# A nanobody against a helix-turn-helix type 11 protein

A surface crowded with charged side chains is awkward to bind, because any polar group pulled away from water needs a new partner. The site studied here, on a helix-turn-helix type 11 domain-containing protein from Planctomycetia, mixes arginines, a lysine and acidic residues with small nonpolar ones.

Target sequence: MSDTGGRRRSWIHITRRRASRLYTLVRLLEERPRPREEILKALEIGLRTFYRELDLLRRCGVRVRHKDRLYALGAEAADPRGRLPFPDPQLSFAEIAELARCECEAGRRLASLLDSITGQGGRPAPPTRRRTGPGPGRSGGNL

Starting nanobody (VHH): EVQLVESGGGLVQAGGSLRLSCVASGIIKLSKYVAWYRQPPGNERDWVATISGSETYYADSVKGRFTVSRDNAKNTLYLQMNSLEPEDTATYYCWDFTRDIWGQGTLVTVSS

This is the structural model for those sequences.
Amino acid sequence: MSDTGGRRRSWIHITRRRASRLYTLVRLLEERPRPREEILKALEIGLRTFYRELDLLRRCGVRVRHKDRLYALGAEAADPRGRLPFPDPQLSFAEIAELARCECEAGRRLASLLDSITGQGGRPAPPTRRRTGPGPGRSGGNL
Amino acid sequence: EVQLVESGGGLVQAGGSLRLSCVASGIIKLSKYVAWYRQPPGNERDWVATISGSETYYADSVKGRFTVSRDNAKNTLYLQMNSLEPEDTATYYCWDFTRDIWGQGTLVTVSS
């Protein structure tokens, strides 16, 4: 499936099993460089699957070098495990809303997604003095 | 040329402790991926521990007993070995993955 812009991308759909395999592959290489046969045995996969996983890692920005029969993580892989695709966590609206309260980048992204689905974020309760007005120098510098 | 030099090996009783050091010579800094390996007498080299940035990894046989660390200011990799067993007897080597260079090794002998 080609890129659909702001819609769901169909080109990435990862099962729990494949996600676990990619995570293990990266962990094995973070521990030390390894010969191919050791990786195949540890992951219980064949050559075709192995090279497919390497290609997926490359597309995720995780470069794997091959020198002197050893596979090793490239030096530029600053956070290889953090770059891996994640399977559908099957969270409900309520669970997503709870996580969206996190004062972190991920929480803010979930809150933005919820706002886009529900039509309007931040709609105030009836007008009251409880809202902080514009004005004091504290409101403008936090982006 | 850059060389890695291990030190701190010696003879120790079972249950004892040793700290190994690996110093990179010259102005070249140790890379992000550096590790300890060991070669028991008459056997192949086995992986012991790796430090990768701030993450550490250990072989099952040494977990809980060995601690790898590094001091970037001294360009040195360390291996703290506690609760040593006779099976830990080996020549210990450090390896810089990125530069693909090995040290000369330091002998650790654990007597029962």

Numbering runs sequentially along each chain and follows no antibody scheme. All structures and changes in binding were computed from modelled interfaces, and none was measured. Each mutant was built on and compared with the reference, the best design up to that point.

## The three CDR loops

The starting nanobody had no reliable pose on the target, so its residues had no assignable contacts. The first replacement, T98N in CDR3, ranked lower. The mutant also lacked a settled pose, leaving no structural explanation.

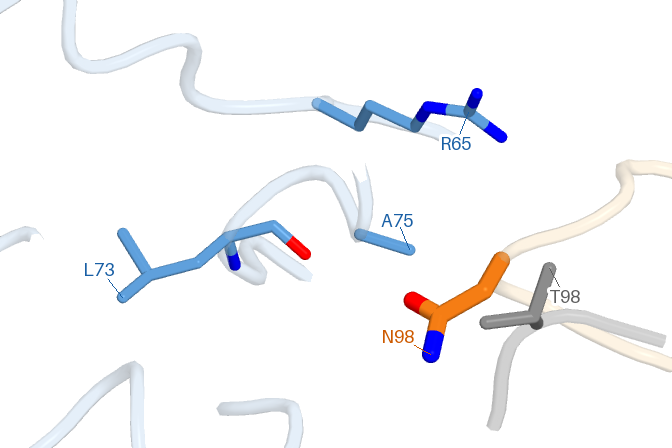
T98N near target R65, L73 and A75, with the old side chain in gray, the new one in orange and target residues in blue. In every panel, a dashed line is a polar contact in that particular model; a bond that most other predictions lack is treated as absent in the text.

K32R exchanged one positive side chain for another in CDR1. It was predicted to bind worse, and its placement remained uncertain.

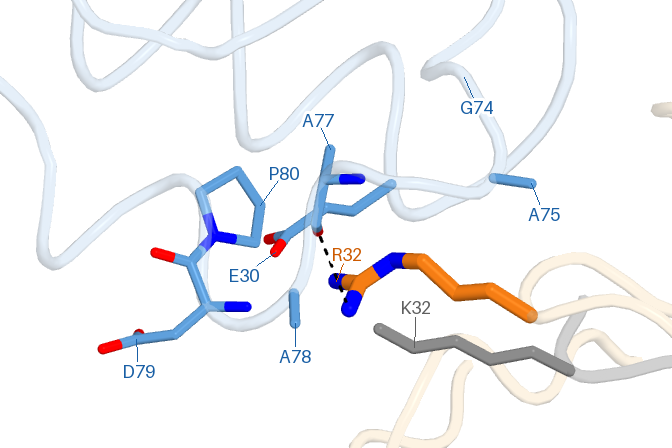
K32R near target E30 and A78 to P80.

E55K/Y57W reversed a charge and enlarged an aromatic ring in CDR2. The pair ranked worse, again without a pose firm enough to interpret.

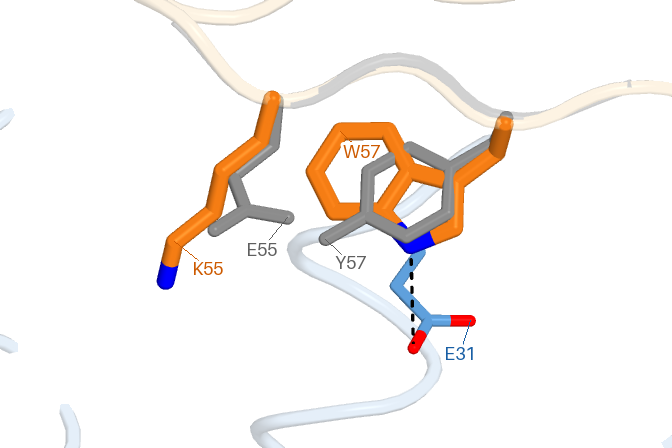
E55K/Y57W near target E31.

F97V put a small branched side chain in place of a CDR3 ring. Predicted affinity rose sharply, and this mutant became the reference. A defined pose emerged, with V97 resting against target P33 and hydrogen bonding through its backbone to target R65. Valine probably supplied nonpolar contact while fitting more easily than phenylalanine.

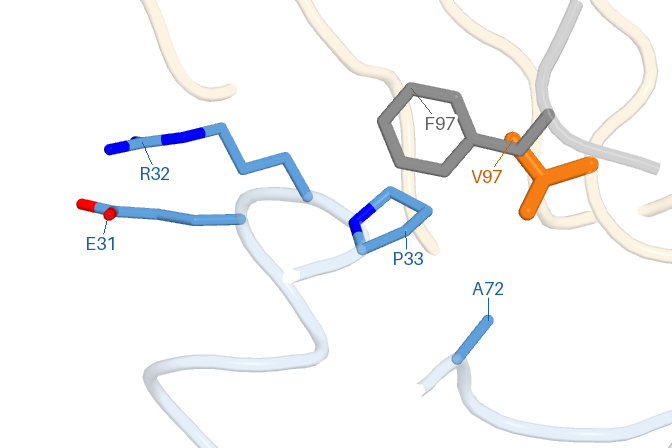
F97V beside target E31, R32, P33 and A72.

## The target backbone around L29 and L73

Y33R/T98S altered two contacting residues. Binder Y33 had hydrogen bonded to the backbone of target L29 and leaned on L73, while binder T98 had touched target A75 and made a backbone hydrogen bond to R65. The mutant ranked far lower and could no longer be placed with confidence. An added positive charge may have suited this arginine-rich surface poorly, though the serine could also have contributed.

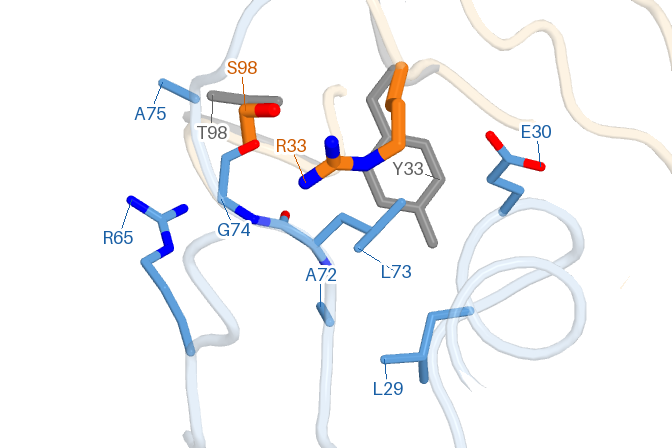
Y33R/T98S with target L29, R65, L73 and A75.

E55S/T98N removed the glutamate that formed a salt bridge with target R81, along with the threonine beside target R65 and A75. It was predicted to bind better, and both replacements were carried forward. S55 hydrogen bonded to R81, and N98 bonded to the backbone of target L73 while still touching A75. Binder Y33 also gained contact with target R32. T98N alone had ranked lower in the starting design, so either its value depended on the surrounding sequence or E55S supplied the gain.

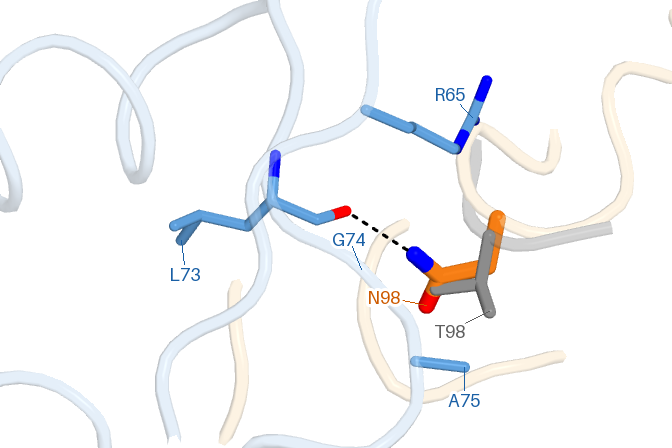
T98N among target R65, L73, G74 and A75.

K32Y/Y33Q changed neighbouring CDR1 residues. K32 had made no lasting contact, whereas Y33 had bonded to the target's L29 backbone and lain against R32, P33 and L73. The pair ranked higher and became the reference. Y32 hydrogen bonded to target E30 and covered A78, D79 and P80, while Q33 bonded to the backbones of target L29 and E30.

Elsewhere, binder S52 and N98 gained hydrogen bonds to the backbones of target E30 and G74 respectively, and binder D100 settled against target R65. Framework W47 lost its bond to the backbone of target E31. The richer network around E30 plausibly explained the gain, but neither replacement could be credited alone.

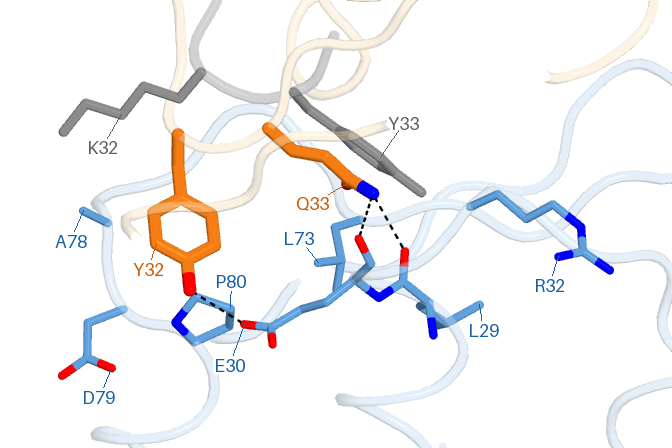
K32Y/Y33Q with target L29, E30, L73 and A78 to P80.

## Target E30 and its surroundings

Q33Y/V97S replaced the glutamine bonded to target L29 and E30 and the valine lying on target P33. Predicted affinity fell steeply. Y33 retained the L29 bond and touched E30 and L73, but did not bond to the E30 backbone. S97 kept the backbone bond to R65 and lost P33. Binder Y32 and S52 also lost their hydrogen bonds to E30, and Y32 left target D79. The polar network and the nonpolar contact had suffered together, so either could have caused the drop.

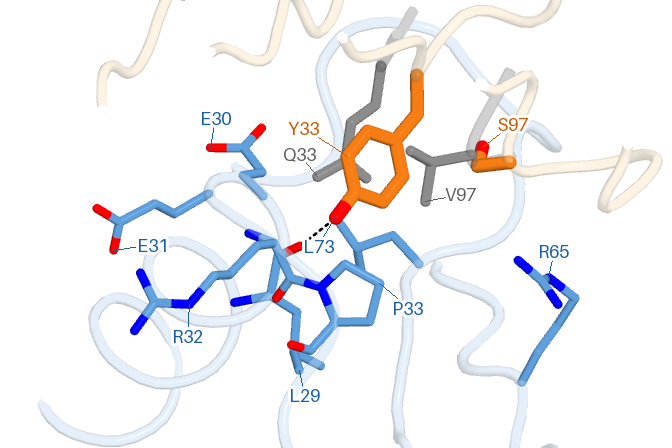
Q33Y/V97S with target L29, E30, P33 and R65.

Y32F/N98W removed the hydroxyl that bonded to target E30 and the amide beside the L73 and G74 backbone. This mutant ranked worse. F32 still covered target A78 to P80, without the E30 bond. W98 lay against target G74 and A75 and made a backbone bond to R65, but the bonds to L73 and G74 disappeared, as did binder D100's packing on R65. The larger ring apparently did not make up for the missing polar contacts.

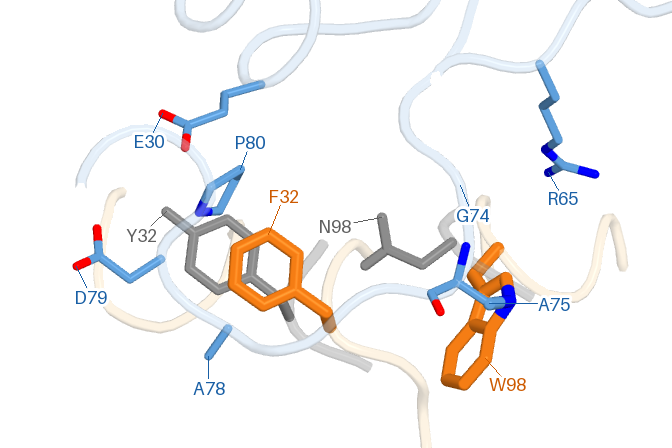
Y32F/N98W with target E30, G74, A75 and A78 to P80.

Y32R/Y57I took away two tyrosines, one spanning target E30 and A78 to P80, the other resting on E30 and E31. It was predicted to bind far worse, and no dependable pose remained. Arginine could in principle have paired with the nearby acids, but losing both flat rings may have mattered more.

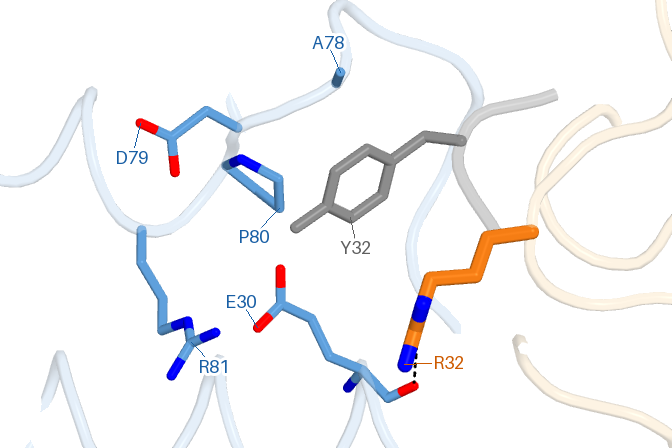
Y32R near target E30, A78, D79, P80 and R81.

Y32F/T50K again removed the hydroxyl bonded to target E30, this time with the CDR2 threonine that touched target E31 and bonded to its backbone. The mutant ranked much lower and lost its defined pose. Since F32 had been compatible with a pose earlier, suspicion fell on the lysine, which may have been too long for the space.

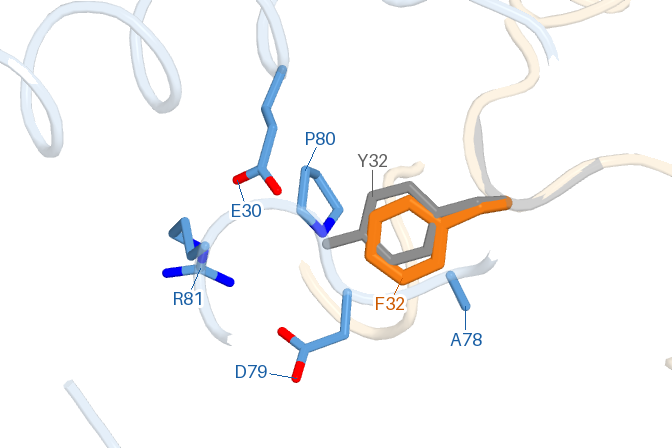
Y32F near target E30 and A78 to R81.

## The basic residues and the P33 patch

D100L replaced a CDR3 aspartate that lay against target R65 and formed a salt bridge with K67. Predicted affinity fell. Leucine touched K67 but could not pair with its charge, and binder V97 lost its backbone bond to R65. A carboxylate seemed the better match for this basic strand.

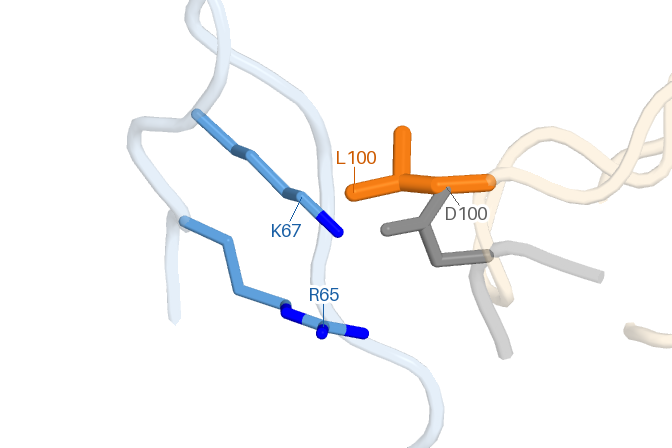
D100L beside target R65 and K67.

Y32K/S55D exchanged the tyrosine on target E30 and A78 to P80, and a serine that by then only grazed target R81. The ranking was essentially unchanged, and the reference was kept. K32 merely brushed A78. D55 formed salt bridges with target R27 and R81 but sat near the like charge of E30, and binder D100 gained a salt bridge with target R65. The new ion pairs may have offset the lost ring contacts and the repulsion.

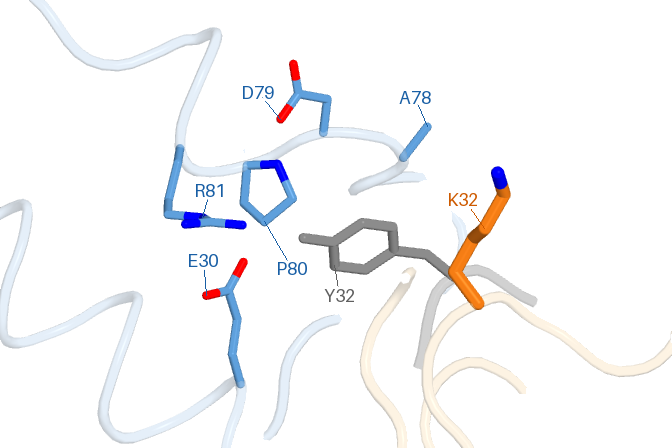
Y32K near target E30 and A78 to R81.

V97Y put a ring in place of the valine that touched target P33 and bonded through its backbone to R65. It ranked lower. Y97 kept both contacts and also reached target A72, but binder Q33 no longer packed against target E30, nor binder D100 against R65. As suspected for phenylalanine, the bulk probably interfered with the fit of the neighbours.

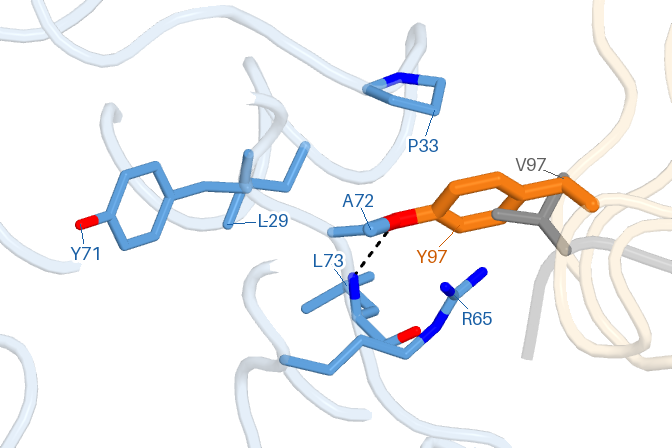
V97Y among target P33, R65 and A72.

Y32H/T50Y changed the tyrosine bonded to target E30 and the threonine bonded to the E31 backbone. Predicted affinity dropped greatly, and the pose became unreliable. Both mutants with a larger residue at binder position 50 had now fared badly, suggesting limited room, although each also lacked Y32.

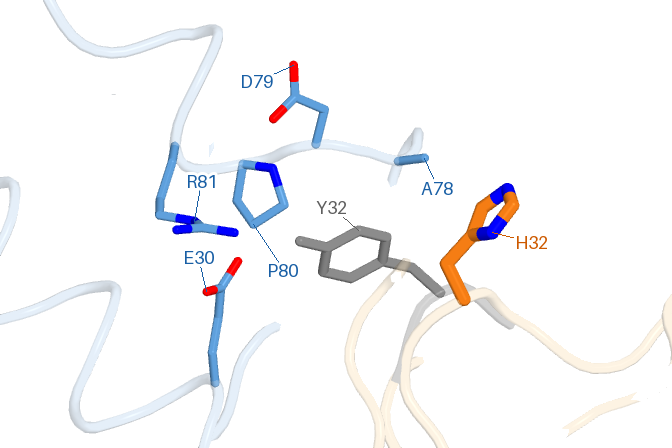
Y32H near target E30 and A78 to R81.

## What the predictions favor

The best design carried K32Y/Y33Q/E55S/F97V/T98N. It ranked far above the start, with a moderately confident predicted interface.

Final sequence: EVQLVESGGGLVQAGGSLRLSCVASGIIKLSYQVAWYRQPPGNERDWVATISGSSTYYADSVKGRFTVSRDNAKNTLYLQMNSLEPEDTATYYCWDVNRDIWGQGTLVTVSS

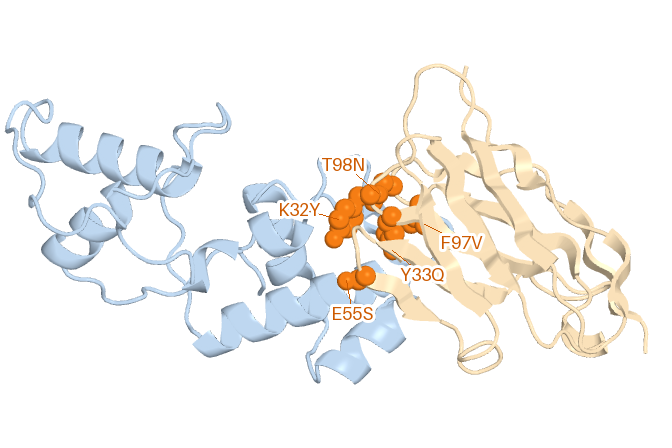
The final complex, with the target in pale blue, the binder in pale orange and side chains that differ from the start as orange spheres.

The predictions favored a binder that surrounded target L29 to E31 with neutral hydrogen-bonding groups. Binder Q33, T50 and S52 engaged the backbone there, while Y57 and framework W47 supplied aromatic packing. Tyrosine suited binder position 32, reaching target E30 with its hydroxyl and A78 to P80 with its ring, although lysine ranked about equally when accompanied by D55.

In CDR3, the clearest preference was for a compact nonpolar residue at 97, which shared target P33 with binder W95. An acid at 100 suited target K67 and R65, and the best design used asparagine at 98 to bond to the target's L73 and G74 backbone.

The predictions argued against aromatic rings at binder position 97 and against trading the charge at 100 for a hydrophobic side chain. On evidence from paired replacements only, they also disfavored large residues at 50, arginine or tyrosine in place of glutamine at 33, and giving up the hydrogen bonds around target E30 without compensation.